A binder at this site on a thermonuclease family protein from Sphingomonadaceae had to cope with mixed chemistry. Short strands and loops presented aromatic rings and small residues alongside acidic groups, which are costly to bury without a partner. The binder here was a nanobody. All structures and binding effects were model predictions, and experiments might show something different.

Target sequence: MFSGVVRYVGDGDSLCIGPKGKPDRWVEVRLADFNAPELNERGGQRAKALLRQLAMGRRLVCTAGRRSYDRVVAACTRDGRAVGDELRRRGGTEGGR

Starting nanobody: QVQLVETGGGLVQAGGSLRLSCAASGSTSGIRVMGWFRQAPGKEREFVATISLSGKMTYYADSVKGRFTISRDNGKNMVYLQMHSLKPEDTAIYYCAAAPVFRLGGGGEWDYWGQGTQVTVSS

Predicted structure:
Amino acid sequence: MFSGVVRYVGDGDSLCIGPKGKPDRWVEVRLADFNAPELNERGGQRAKALLRQLAMGRRLVCTAGRRSYDRVVAACTRDGRAVGDELRRRGGTEGGR
Amino acid sequence: QVQLVETGGGLVQAGGSLRLSCAASGSTSGIRVMGWFRQAPGKEREFVATISLSGKMTYYADSVKGRFTISRDNGKNMVYLQMHSLKPEDTAIYYCAAAPVFRLGGGGEWDYWGQGTQVTVSS
Repeated sequence: MFSGVVRYVGDGDSLCIGPKGKPDRWVEVRLADFNAPELNERGGQRAKALLRQLAMGRRLVCTAGRRSYDRVVAACTRDGRAVGDELRRRGGTEGGR
Repeated sequence: QVQLVETGGGLVQAGGSLRLSCAASGSTSGIRVMGWFRQAPGKEREFVATISLSGKMTYYADSVKGRFTISRDNGKNMVYLQMHSLKPEDTAIYYCAAAPVFRLGGGGEWDYWGQGTQVTVSS
């Protein structure tokens, strides 16, 4: 289990958390509970905007399911609420499923 | 064993544009981040921009924000630096670099470096 403040939203299911002004210490997180369309697919830019509205600048608490060298696949909560569930409640649609 | 080859350098007038390319080859499966650095004569090498393996996370030095764009080809090991609104102070040798550890801010020691390509911006 780990936590941090969202500093960057890369697309609708990827973000970085970590200390302000220290991008070398940021962790890239891929959300385990939401599969957004790719940025170049229909809906990708909207999905990115929704995640940014929900999470940017907010503290997330995440539980890692697995990891790779460049990012961690995790389920995350904001204020105790699953980010994937909040995205769906706000009209987020998932790609390629 | 990773080889990085930069192309696209040259002479350009101030206000002009230039696009640099970096091709990575060899044992590239371990690369997690790529980026651009530059070194002007008599100065220390400085960070310019980075991009994650996924292509989704980018970071820029303050001196180039809004003028330079780093991109990559859908997770392939080809990285580009599109430069607009070039200034004489952008004159430098531009180096492509790669690392097996995620570091978006360009700090620390990077594992792989290209030979560099000269960019000269005339006033």

Numbering runs sequentially along each chain, without an antibody scheme. Each design was compared with the parent sequence, meaning the best one up to that point.

## Design 1: F102M

F102, in the binder's CDR3, lay against target C16 and E28. Replacing it with methionine was predicted to diminish binding. The variant could not be placed reliably on the target, perhaps because a flexible chain substituted poorly for a flat ring.

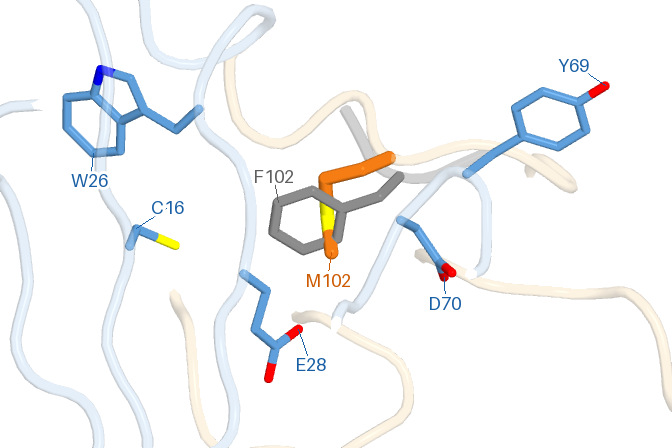
F102M near target C16, W26, E28, Y69 and D70, with the old side chain gray, the new one orange and target residues blue. Throughout, dashed lines are the polar contacts of just the one model drawn; the text counts only contacts that most of the models share.

## Design 2: M34V

Binder M34, in CDR1, had no lasting contact with the target. M34V came out about level in the prediction and was not kept. Valine also stayed clear of the target, which probably explained the indifference.

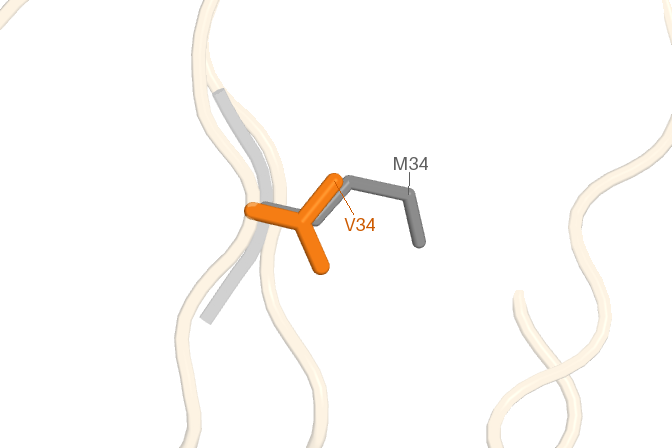
M34V, with no target residue close enough to draw.

## Design 3: F102Y

This mutation added a hydroxyl to the binder ring that touched target C16 and E28. The design was predicted to bind worse, and its placement was uncertain. Aromatic character alone was evidently insufficient; the hydroxyl may have lacked room or a partner.

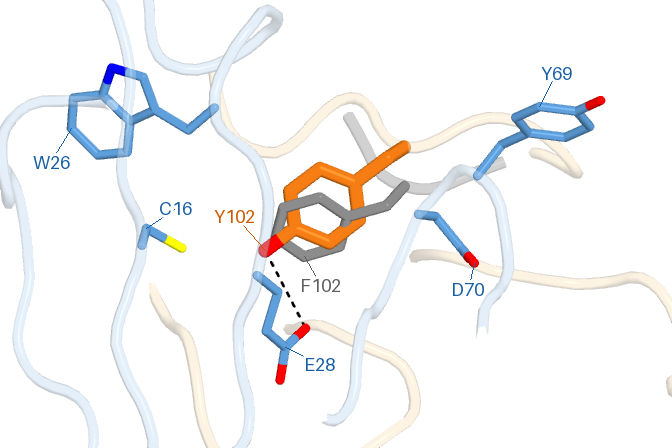
F102Y beside target C16, W26, E28, Y69 and D70.

## Design 4: G105S

Binder G105 belonged to a CDR3 glycine run whose backbone hydrogen-bonded to target D24. G105S came out behind in the prediction, with no dependable binding geometry. Even a small side chain may have disturbed the turn around the aspartate.

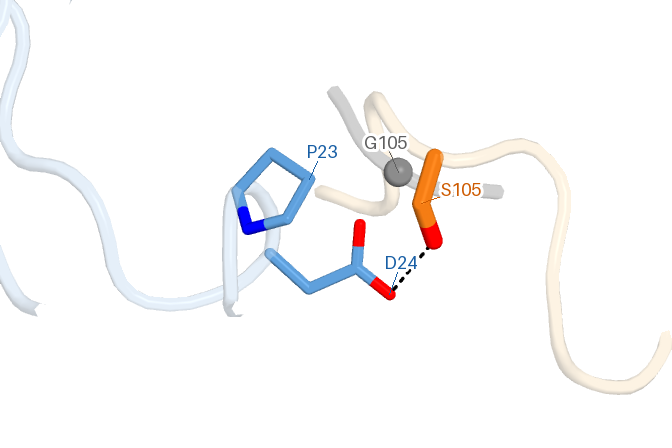
G105S near target P23 and D24.

## Design 5: G105Y

The same glycine, a backbone partner of target D24, became tyrosine. Predicted binding was worse, and again no clear arrangement emerged. With both small and large replacements behind, the position probably needed glycine's compactness or backbone freedom.

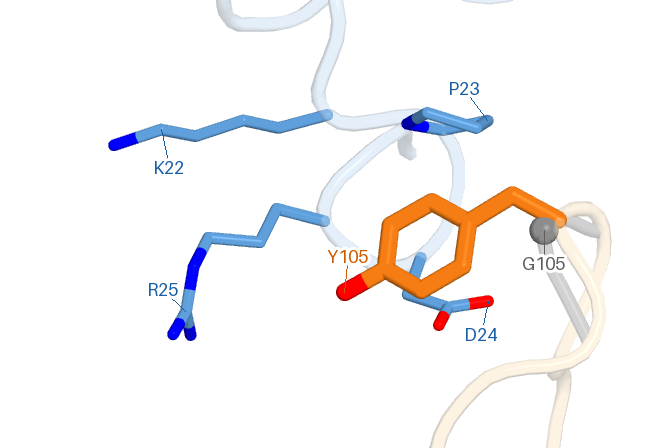
G105Y laid onto the earlier design's pose, near target K22, P23, D24 and R25.

## Design 6: L53G and M57F

In the binder's CDR2, L53 touched target D70, while M57 lay across Y8, G10, S14, L15, C16 and E28. Together, the mutations were predicted to boost binding greatly, and this design became the parent sequence.

F57 covered the same patch as methionine, G53 made no persistent contact, and binder S54 lost its hydrogen bond to target E28. A rigid ring may have fitted the strand surface better, or removing leucine from beside an aspartate may have helped. Neither mutation was tested alone.

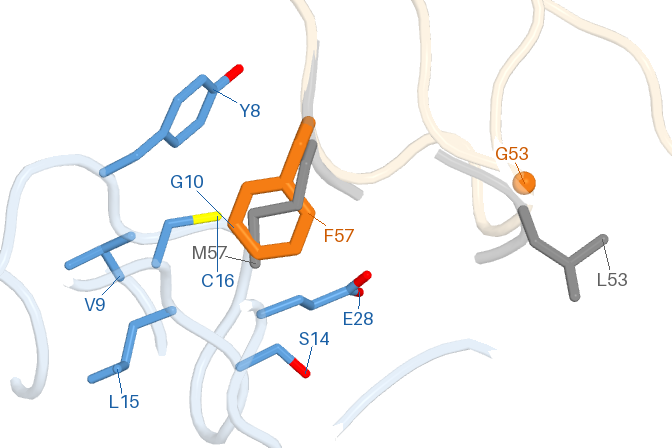
M57F and L53G, with target Y8, V9, G10, S14, L15, C16 and E28.

## Design 7: K56L

Binder K56, in CDR2, rested against target G10 and D11 and formed salt bridges with D11 and E38. K56L came out ahead in the prediction and was carried forward.

Leucine kept the G10 and D11 contacts without the salt bridges, and binder F102 gained contact with target W26. The lysine's charge may have repaid too little of the cost of shedding water, especially as it had sat near the positive target R71 in the starting model.

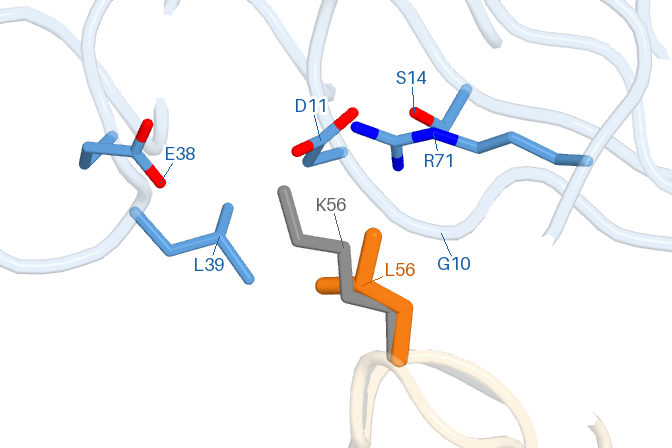
K56L among target G10, D11, S14, E38, L39 and R71.

## Design 8: Y59F

In the parent sequence, CDR2 residue Y59 leaned on target P23. Removing its hydroxyl left predicted binding about the same, so tyrosine stayed. F59 still touched P23, and binder L104 reached target Y8. The ring seemed to matter more than the hydroxyl.

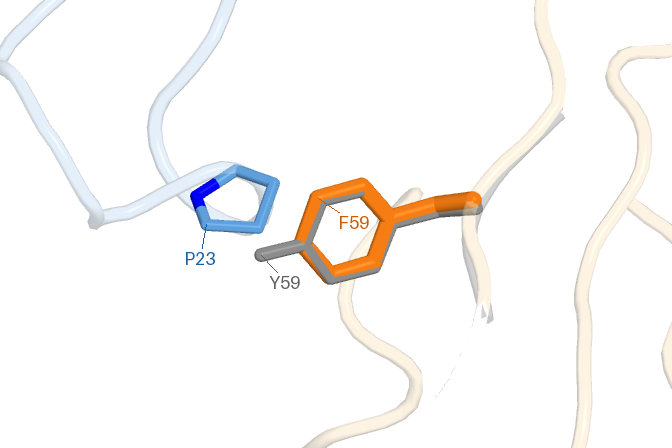
Y59F next to target P23.

## Design 9: R103K and G106M

Both CDR3 residues engaged target D24, R103 by close contact and G106 by a backbone hydrogen bond. The double mutant was predicted to bind far worse and had no trustworthy placement. Methionine may have distorted the glycine turn, though the loss of arginine could also have contributed.

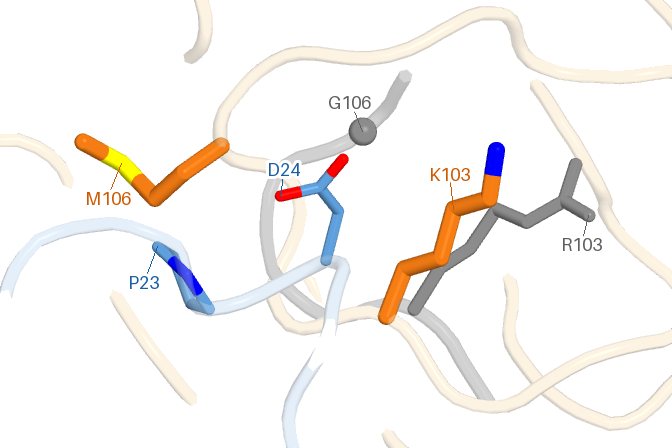
R103K and G106M near target P23 and D24.

## Design 10: L104F

Binder L104, in CDR3, sat against target W26. L104F fell far behind in the prediction, leaving the complex poorly defined. The larger, stiffer ring possibly did not fit the space that leucine occupied.

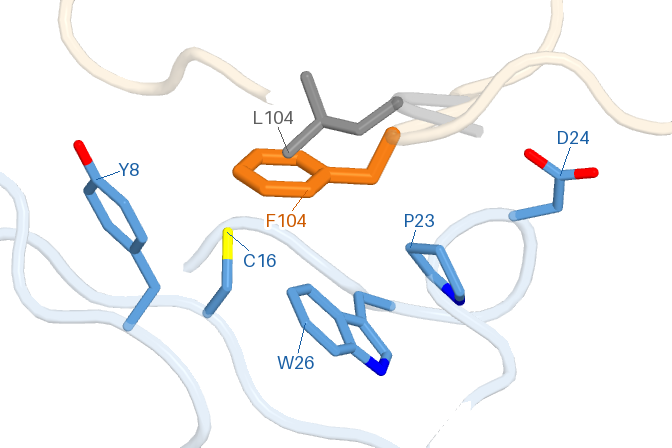
L104F with target Y8, C16, P23, D24 and W26.

## Design 11: L56G and F57L

Binder L56 covered target G10 and D11, and F57 spanned the strand patch that included Y8 and C16. Shrinking both was predicted to diminish binding sharply. No reliable complex emerged, plausibly because too much nonpolar surface had gone, but the two effects could not be separated.

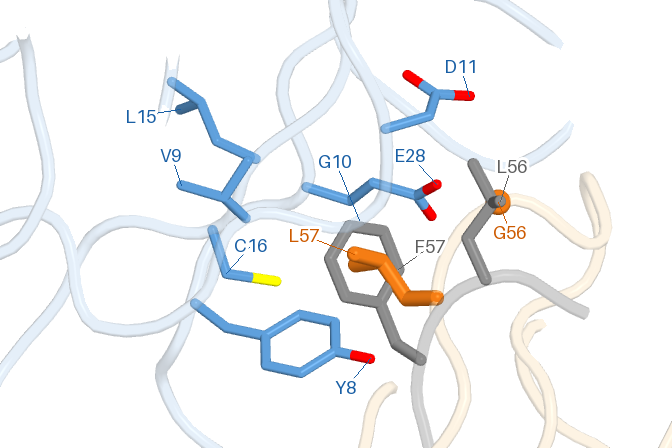
F57L and L56G, with target Y8, V9, G10, D11, L15, C16 and E28.

## Design 12: Y59W

Binder Y59, still resting on target P23, was enlarged to tryptophan. This design was predicted to bind better and became the parent sequence.

W59 touched both P23 and W26. Elsewhere, binder R32 gained a hydrogen bond to the backbone of target Y69, and binder L104 met target Y8. Since phenylalanine had changed little, the indole's wider reach was the likely advantage.

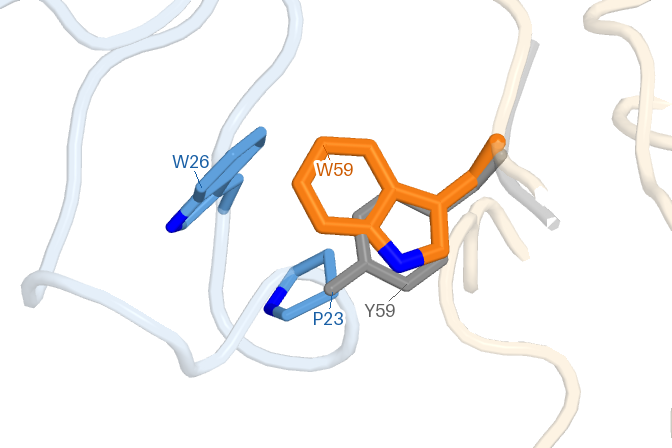
Y59W beside target P23 and W26.

## Design 13: M34V

Binder M34, still without a steady target contact, was changed to valine in the new parent sequence. The prediction was essentially unchanged, and methionine remained. V34 made no lasting contact either, and the hydrogen bond from binder R32 to target Y69 disappeared at no evident cost.

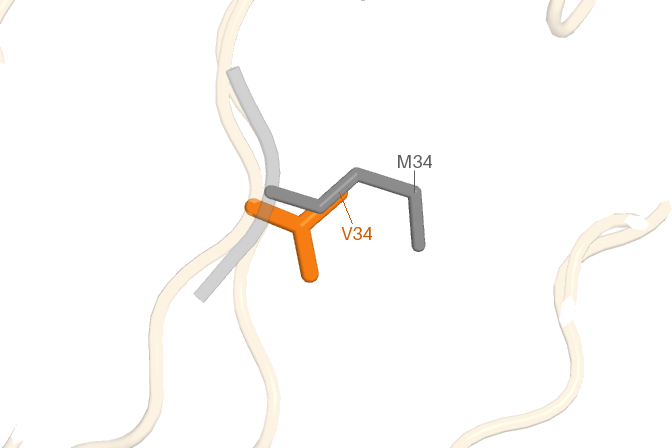
M34V, with no target residue near enough to be shown.

## Design 14: F102N

Binder F102, by now touching target C16, W26 and E28, was replaced with a small polar residue. F102N came out far behind in the prediction.

N102 lay against target D24 and hydrogen-bonded to the backbone of P23, D24 and W26. Binder L104 traded target Y8 for P23 and a backbone hydrogen bond to D24, while binder R103 lost its D24 contact and R32 its bond to Y69. The new hydrogen bonds apparently could not replace the phenyl ring's fit, which methionine and tyrosine also seemed unable to match.

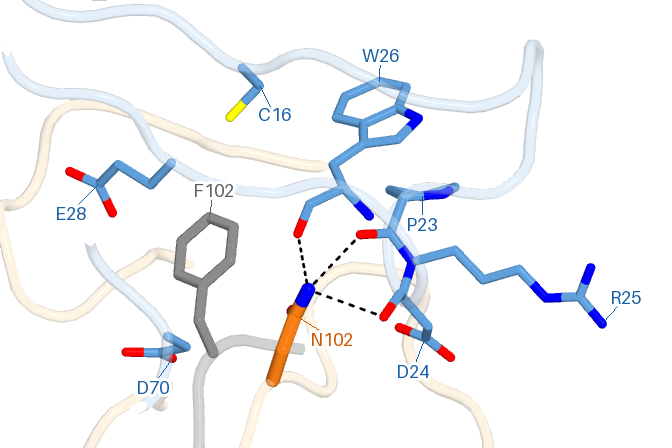
F102N with target C16, P23, D24, R25, W26, E28 and D70.

## Design 15: P100R

Binder P100, in CDR3, had no persistent target contact. With arginine there, the design was predicted to bind about as well, and it was not adopted. R100 found no steady partner. Binder R32 lost its bond to target Y69 and R103 its contact with D24, suggesting that neither interaction was essential.

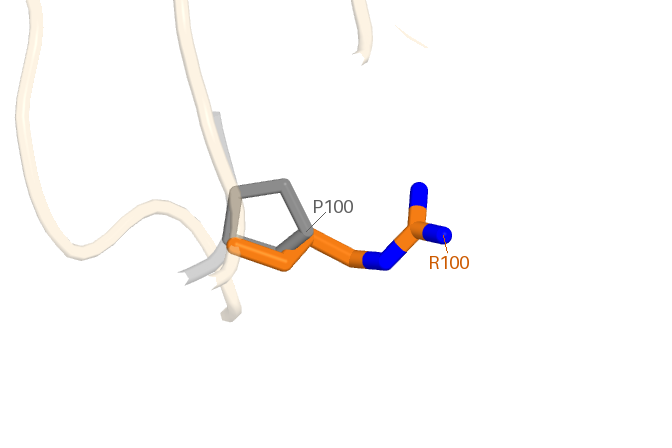
P100R, with no target residue within drawing distance.

## Design 16: F57Y and L104F

Binder F57 occupied the strand patch around target G10 and C16, and L104 touched target Y8 and W26. The pair of mutations was predicted to diminish binding severely, and the variant's position was uncertain. L104F alone had already been strongly unfavorable, so the effect of F57Y remained unknown.

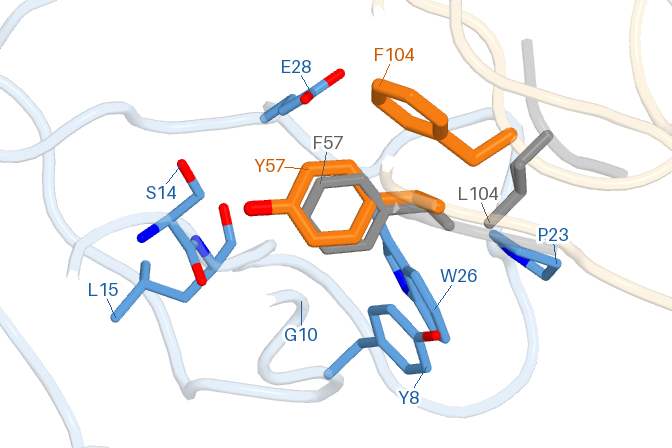
F57Y and L104F, with target Y8, G10, S14, L15, P23, W26 and E28.

## Final sequence and site preferences

Design 12 was the best overall, carrying L53G, K56L, M57F and Y59W. It was predicted to bind far better than the starting nanobody, with a confidently modelled interface.

Final nanobody: QVQLVETGGGLVQAGGSLRLSCAASGSTSGIRVMGWFRQAPGKEREFVATISGSGLFTWYADSVKGRFTISRDNGKNMVYLQMHSLKPEDTAIYYCAAAPVFRLGGGGEWDYWGQGTQVTVSS

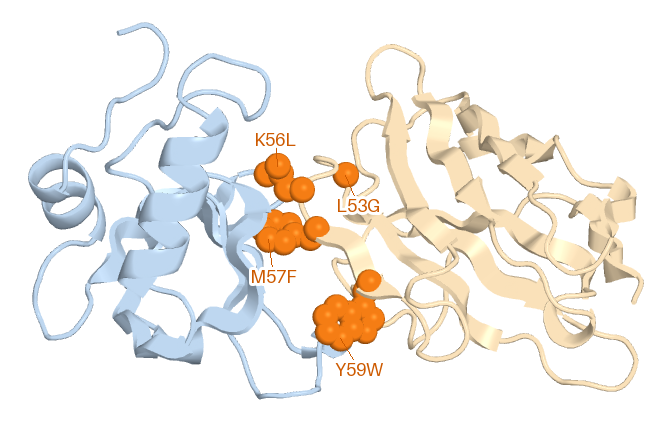
The whole final complex, with the target pale blue, the binder pale orange and side chains that differ from the start as orange spheres.

The predictions favored well-fitted nonpolar side chains in CDR2: leucine at 56 over target G10 and D11, and tryptophan at 59 against P23 and W26. Phenylalanine at 57, on the strand patch, was favored as a pair with glycine at 53. In CDR3, they favored phenylalanine at 102 against target C16, W26 and E28, and leucine at 104 against Y8 and W26.

Polar anchoring in the model came from binder T58 bonding to target Y8 and from the backbone of G105 to G107 bonding to D24, with R32 and R103 at the edges. The changes tried at binder positions 34 and 100 made little difference. The predictions argued against replacing F102, adding side chains to the glycine turn, putting phenylalanine at 104, or shrinking 56 and 57 together. They also suggested that extra hydrogen bonds or salt bridges were no substitute for a close nonpolar fit at this site.